Interface mutations in a nanobody designed against a response regulatory domain-containing protein

The target was a response regulatory domain-containing protein. The site comprised a strand aspartate, the leucine-bearing loop that follows it, a neighboring loop and parts of nearby helices.

Target sequence: MSTGNAATLTGSRLPLKVLLIEDSAVIRESLSEALGSTGMLEVTGVAETADDAVRTLENDSFDAVIVDIQLRRGSGMDVLSYLHSKGMLEKLMAIVLTNYALATYRKRCQQLGVQHFFDKSLEFDRVIEVLDEFATGRQA

Starting nanobody (VHH): EVQLVESGGGLVQPGRSLTLSCAASGFTSTYPNMGWYRQAPGKQRELVAAINDTGSRYADSVKGRFTISRDNAKNSIYLQMNSLRPEDTALYYCAAFKDWLSGRYWGQGTQVTVSS

Computed backbone of the complex, before any changes:
Amino acid sequence: MSTGNAATLTGSRLPLKVLLIEDSAVIRESLSEALGSTGMLEVTGVAETADDAVRTLENDSFDAVIVDIQLRRGSGMDVLSYLHSKGMLEKLMAIVLTNYALATYRKRCQQLGVQHFFDKSLEFDRVIEVLDEFATGRQA
Amino acid sequence: EVQLVESGGGLVQPGRSLTLSCAASGFTSTYPNMGWYRQAPGKQRELVAAINDTGSRYADSVKGRFTISRDNAKNSIYLQMNSLRPEDTALYYCAAFKDWLSGRYWGQGTQVTVSS
Repeated sequence: MSTGNAATLTGSRLPLKVLLIEDSAVIRESLSEALGSTGMLEVTGVAETADDAVRTLENDSFDAVIVDIQLRRGSGMDVLSYLHSKGMLEKLMAIVLTNYALATYRKRCQQLGVQHFFDKSLEFDRVIEVLDEFATGRQA
Repeated sequence: EVQLVESGGGLVQPGRSLTLSCAASGFTSTYPNMGWYRQAPGKQRELVAAINDTGSRYADSVKGRFTISRDNAKNSIYLQMNSLRPEDTALYYCAAFKDWLSGRYWGQGTQVTVSS
């Protein structure tokens, strides 16, 4: 069977693009390294403030976003509210990774449609697991 | 200087319970996370449970059987281990840590042996 460019016809778009909204350089570096290790995911955007995050989301597209609630300026909750207001939480995977893993924030994020909420100090590795599973599911 | 002293280990029959204790001294607010790890012979040390001011986390193998708790007034954490199984046999270590990526400050360990 002779077919044209079958690779283009599969529709596969790996690596998946991740926006990382996190003001700690150490955390950003560790996440970028861990996420990129399989070749299925790539951190293609970073933001350290809520305003920078919203601007980045307005100008680029992503498959997933990792959001810290406490940022250098502004709140990750403002970014999540922006995503909700634009209907984007139905189109991309949103993961909260924060030291502020209070029950009230968990409930508010759930109400906005955030898929995953993780404690940065206790559950950091869960972010990697969820995104690897997400990317693997896209391969099927 | 930070010191972690575990106690409560011992030999118990399967299905029984034990409570481990870890008393911390010399701690400052720089170690907000504490937890229990265990190491069976020939295995790598693994997380059993961890706790901070906002919540707790458990290894899948112990969920529903083990409960971690903290007494801030005594600077202590506890591990209530119910429905013990032979595979829970290990040296159990108390640990303190600043965040997930930082190193662990370890206690000396307490042995738990679950055998008929």

All structures and binding changes described here were predicted by computation, not observed experimentally. Residues are numbered sequentially along each chain, not by an antibody scheme.

At the start, binder Asn33 (CDR1), Asn52 and Arg57 (CDR2), and Phe97 and Trp100 (CDR3) surrounded target Leu122. Binder Asn52 and Thr54 hydrogen-bonded to target Asp119. Each candidate carried mutations in the current lead, initially this starting nanobody.

Candidate 1, with G55N and W100F, was predicted to bind better. Gly55 had only grazed target Leu122, whereas Asn55 hydrogen-bonded to target Arg106, Asp119 and the Ala101 backbone, although binder Thr54 lost its bond to Asp119. Phe100 lay against target Ser121, Leu122, Phe124 and Asp125, as tryptophan had. The new polar contacts offered a plausible explanation, but neither mutation was tested alone. This candidate became the current lead.

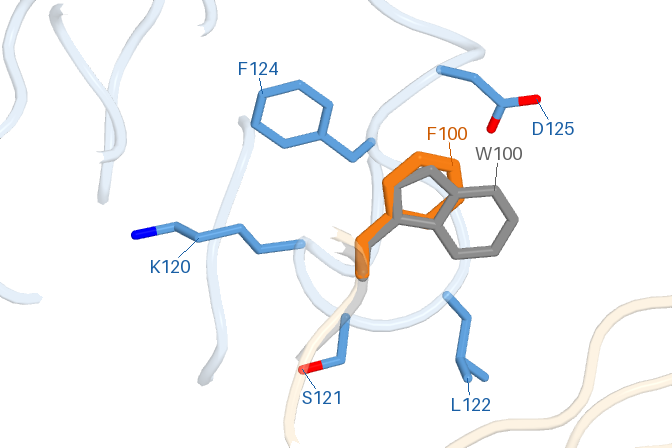
W100F beside target Ser121, Leu122, Phe124 and Asp125, with the old side chain gray, the new one orange and target residues blue. In every panel, a dashed line is a polar contact in that particular model; some don't hold up in repeat predictions, and the text doesn't count them.

Candidate 2 combined N52F and N55Y, and predicted affinity fell sharply. Both asparagines had hydrogen-bonded to target Asp119. The variant could not be placed reliably, so crowding of this polar patch by the rings was only an inference.

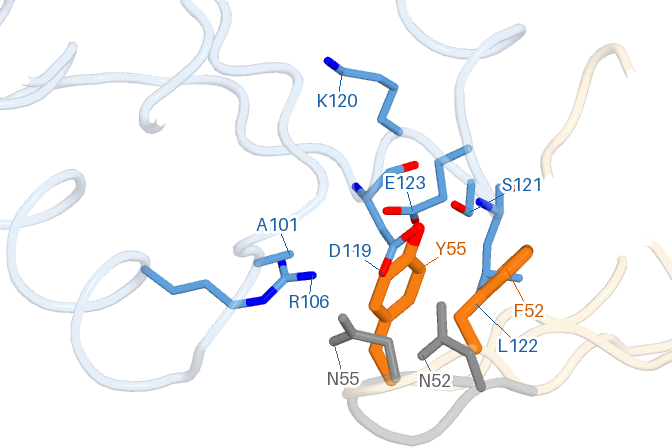
N52F and N55Y, overlaid on the earlier pose, near target Arg106, Asp119 and Leu122.

For N55S and F97W in candidate 3, the predicted effect was positive. Ser55 gave up the bond to the target Ala101 backbone but kept those to Arg106 and Asp119, and binder Thr54 regained its bond to Asp119. Trp97 preserved the contact with target Leu122 and added a hydrogen bond to the Ser121 backbone, which an indole can donate and a phenyl ring cannot. Either mutation may have helped, and both were carried forward.

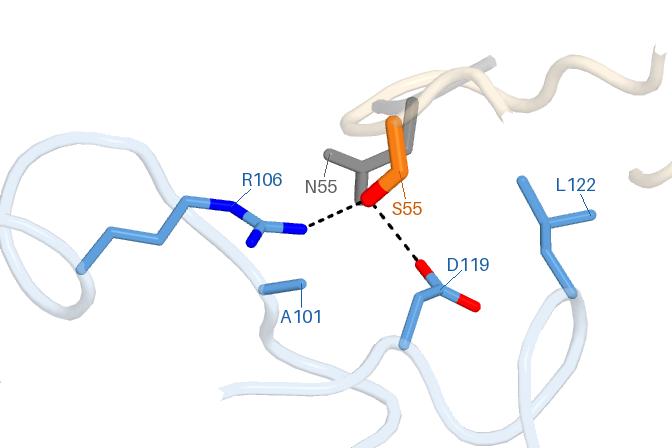
N55S with target Ala101, Arg106, Asp119 and Leu122.

Candidate 4, carrying I51P and R57V, was computed to be strongly unfavorable. Binder Arg57 had rested against target Leu122 and Glu123, hydrogen-bonded to the Leu122 backbone and formed a salt bridge with Asp125, while binder Ile51 hardly reached the target. No dependable pose emerged. Valine lacks arginine's reach and charge, and proline may have distorted CDR2.

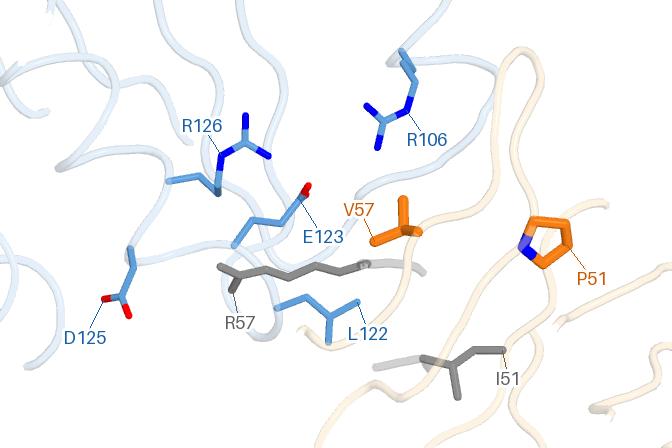
I51P and R57V near target Leu122, Glu123, Asp125 and Arg126.

With N33F and R57Y, candidate 5 was predicted to bind much worse. Both original residues had bordered target Leu122, and the new contacts could not be established. The rings may have crowded that leucine, and tyrosine could not supply the salt bridge.

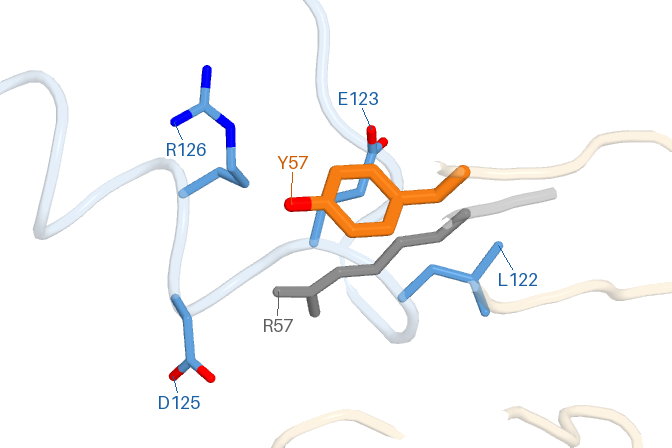
R57Y beside target Leu122, Glu123, Asp125 and Arg126.

Candidate 6 paired A50G with R57E, and the predicted effect was strongly negative. Binder Ala50 had made only marginal contact with target Leu122. The pose was uncertain, but glutamate in place of arginine would probably have been repelled by target Glu123 and Asp125.

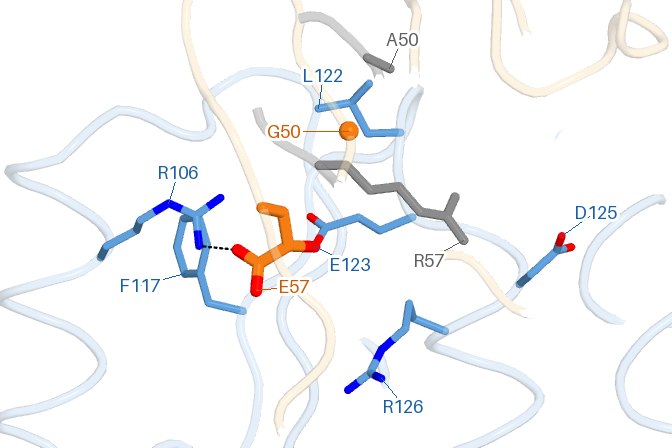
A50G and R57E with target Leu122, Glu123, Asp125 and Arg126.

S56M and R57Q, in candidate 7, made predicted affinity fall steeply. Binder Ser56 had been peripheral, and glutamine can donate hydrogen bonds but lacks the charge that paired Arg57 with target Asp125. Without a reliable pose, that explanation remained tentative.

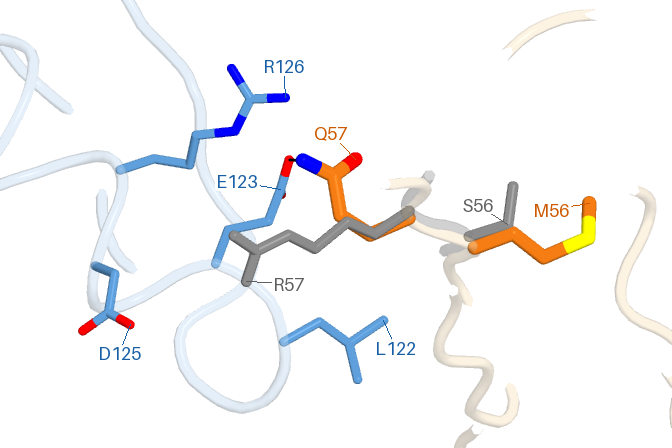
S56M and R57Q near target Leu122, Glu123, Asp125 and Arg126.

Candidate 8 introduced I51H and R57H and was predicted to bind far worse. Position 51 remained at the margin of the interface. His57 still touched target Leu122 and Glu123 but made neither the backbone hydrogen bond nor the salt bridge, and binder Thr54 lost its bond to target Asp119. Packing alone at position 57 appeared insufficient.

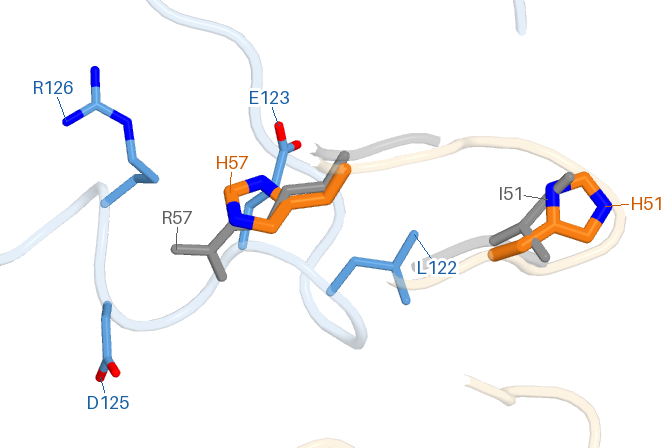
I51H and R57H beside target Leu122, Glu123, Asp125 and Arg126.

Candidate 9 introduced S56L and F100W and was computed to be favorable. Leu56, like serine, only brushed target Leu122, and the restored Trp100 met target Ser121, Leu122, Phe124 and Asp125, as phenylalanine had. The contacts therefore did not explain the gain, although the larger ring may have covered this surface more fully. This candidate became the current lead.

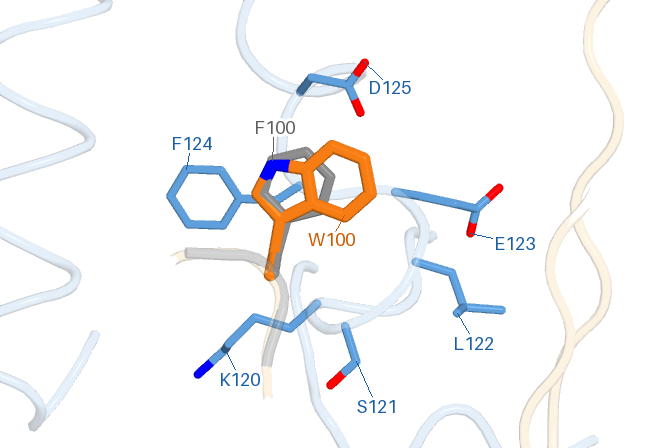
F100W with target Ser121, Leu122, Phe124 and Asp125.

In candidate 10, R57Y and W100F had a large negative predicted effect. Tyr57 lay against target Leu122, Glu123 and Arg126 without arginine's polar bonds, and binder Tyr58 lost a backbone hydrogen bond with Arg126. Phe100 kept target Phe124 but exchanged its other partners for Ile27 and Lys120, while binder Leu101 shifted from target Phe124 to Val26. Changes in either loop could have contributed.

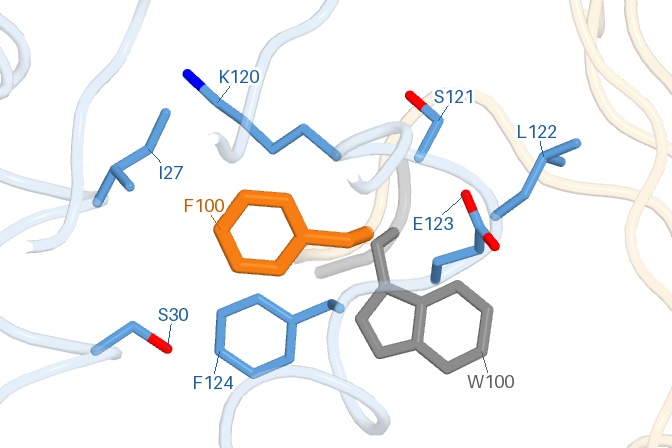
W100F near target Ile27, Lys120, Leu122 and Phe124.

Candidate 11, with N52V and S55Y, was predicted to bind much worse. Its placement was unresolved. Valine could not reproduce the bond from Asn52 to target Asp119, and tyrosine was probably too large for serine's place beside target Arg106 and Asp119.

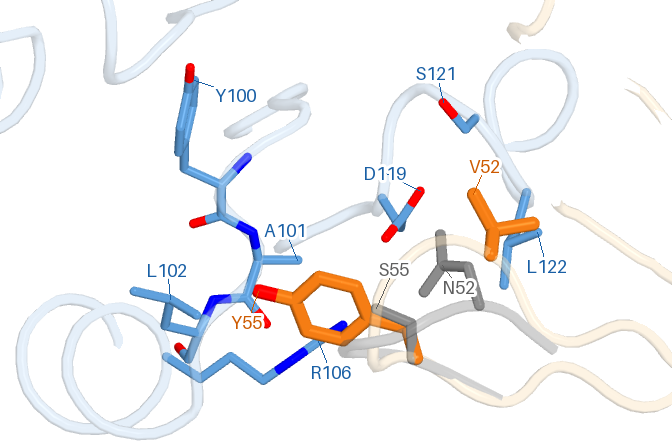
N52V and S55Y, overlaid on the earlier pose, with target Arg106, Asp119 and Leu122.

When S55G and W100F were combined in candidate 12, predicted affinity fell markedly. Gly55 lacked the hydrogen bonds to target Arg106 and Asp119, and binder Ala50 lost its contact with target Leu122. Phe100 retained tryptophan's partners. The missing hydroxyl was a likely cause, though the smaller ring may also have mattered.

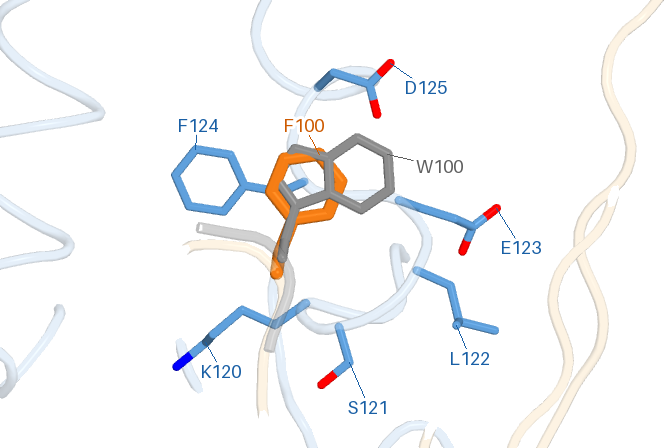
W100F beside target Ser121, Leu122, Phe124 and Asp125.

Candidate 13 carried R57Y and Y58F and was computed to be highly unfavorable. Tyr57 again touched target Leu122, Glu123 and Arg126 without the salt bridge or hydrogen bond. Phe58 lost the backbone bond with target Arg126 and made no persistent contact. A new contact between binder Leu101 and target Ile27 evidently did not compensate.

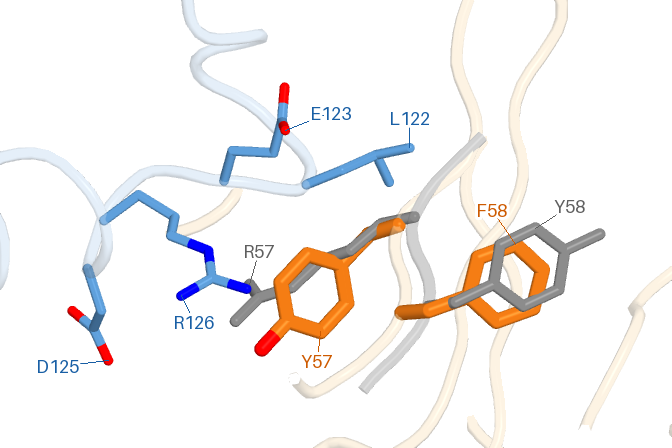
R57Y and Y58F with target Leu122, Glu123, Asp125 and Arg126.

For candidate 14, with S55N and R57Y, the predicted effect was strongly negative. Asn55 kept serine's partners and added a bond to the target Ala101 backbone, but Tyr57 offered only packing. Binder Ala50, Thr54 and Tyr58 also lost their respective interactions with target Leu122, Asp119 and Arg126. Because Asn55 had been tolerated earlier, the loss of arginine seemed the likelier cause.

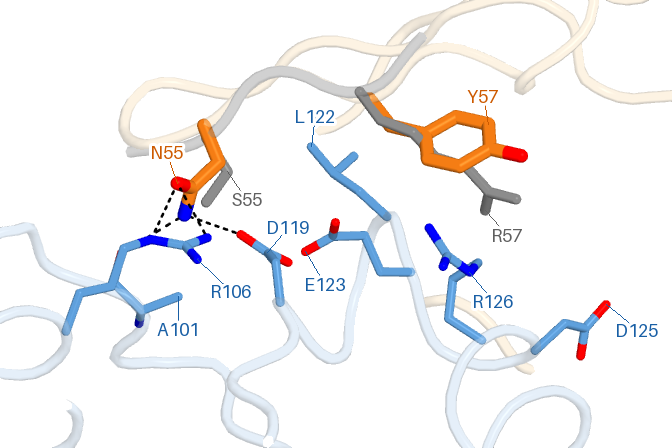
S55N and R57Y near target Ala101, Arg106, Asp119, Leu122 and Asp125.

Candidate 15, bearing I51V and R57K, was predicted to bind far worse. Val51 stayed peripheral, and Lys57 retained the packing, the bond to the target Leu122 backbone and the salt bridge with Asp125. Binder Tyr58 lost its backbone bond with target Arg126, but the contacts did not readily account for so large a change. Arginine's flat guanidinium group may have mattered, or Ile51 may have supported the loop.

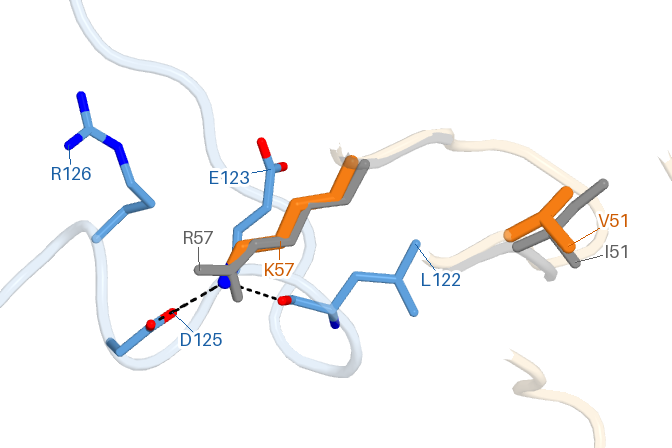
I51V and R57K beside target Leu122, Glu123, Asp125 and Arg126.

With N33T and N52W in candidate 16, predicted affinity fell substantially. Both asparagines had flanked target Leu122, and Asn52 had also bonded to target Asp119. No trustworthy pose was obtained, but tryptophan plausibly overfilled this space.

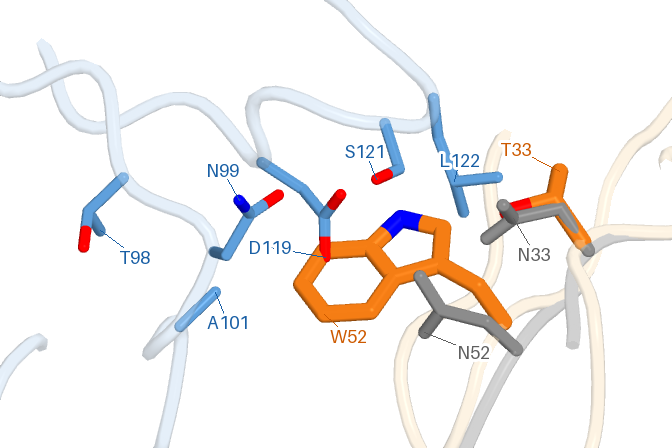
N33T and N52W, overlaid on the earlier pose, near target Asp119, Ser121 and Leu122.

Candidate 17 combined T54F and W97L and was computed to be very unfavorable. Thr54 had touched target Leu102 and bonded to Asp119, while Trp97 had bonded to the target Ser121 backbone. Neither new side chain can form hydrogen bonds, a possible explanation that the uncertain pose could not confirm.

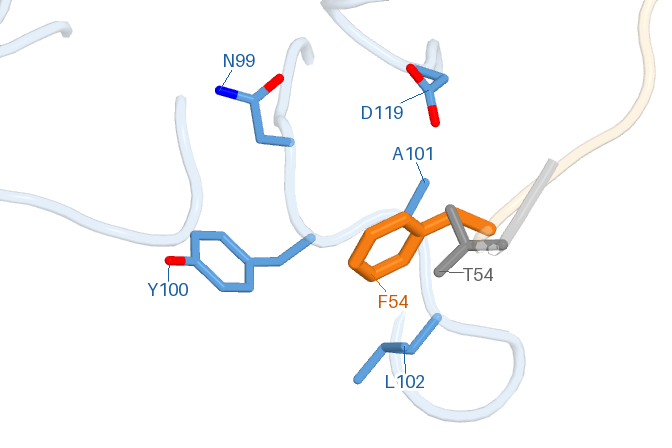
T54F, overlaid on the earlier pose, with target Ala101, Leu102 and Asp119.

Candidate 9 was the best design overall. It differed from the start by G55S, S56L and F97W and was predicted to bind far better, with a confidently modelled interface.

Final nanobody: EVQLVESGGGLVQPGRSLTLSCAASGFTSTYPNMGWYRQAPGKQRELVAAINDTSLRYADSVKGRFTISRDNAKNSIYLQMNSLRPEDTALYYCAAWKDWLSGRYWGQGTQVTVSS

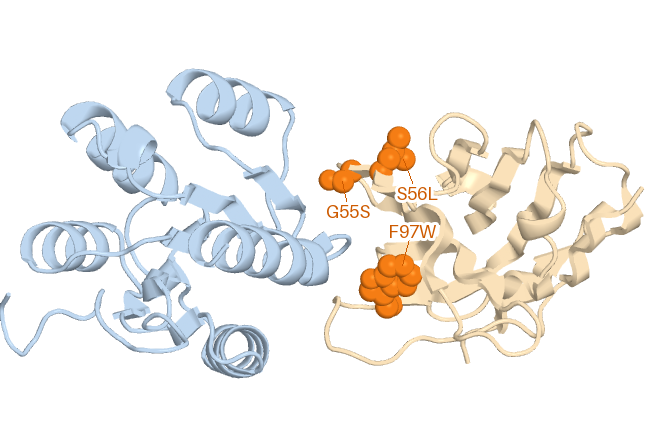
The final complex, with the target pale blue, the binder pale orange and side chains that differ from the start as orange spheres.

Because mutations came in pairs, preferences at individual positions remained inferences. The predictions favored a binder that enclosed target Leu122 while satisfying the polar groups around it. In CDR2, this meant small hydrogen-bonding side chains, Asn52, Thr54 and Ser55, facing target Asp119, with Ser55 also reaching target Arg106. It also meant arginine at binder position 57, linking the target Leu122 backbone and Asp125. In CDR3, the best combination had Trp97 bonding to the target Ser121 backbone and Trp100 covering target Leu122 and Phe124. The predictions argued against aromatic rings at binder positions 33, 52, 54 and 55, against glycine at 55, and against every tested replacement of Arg57, including lysine.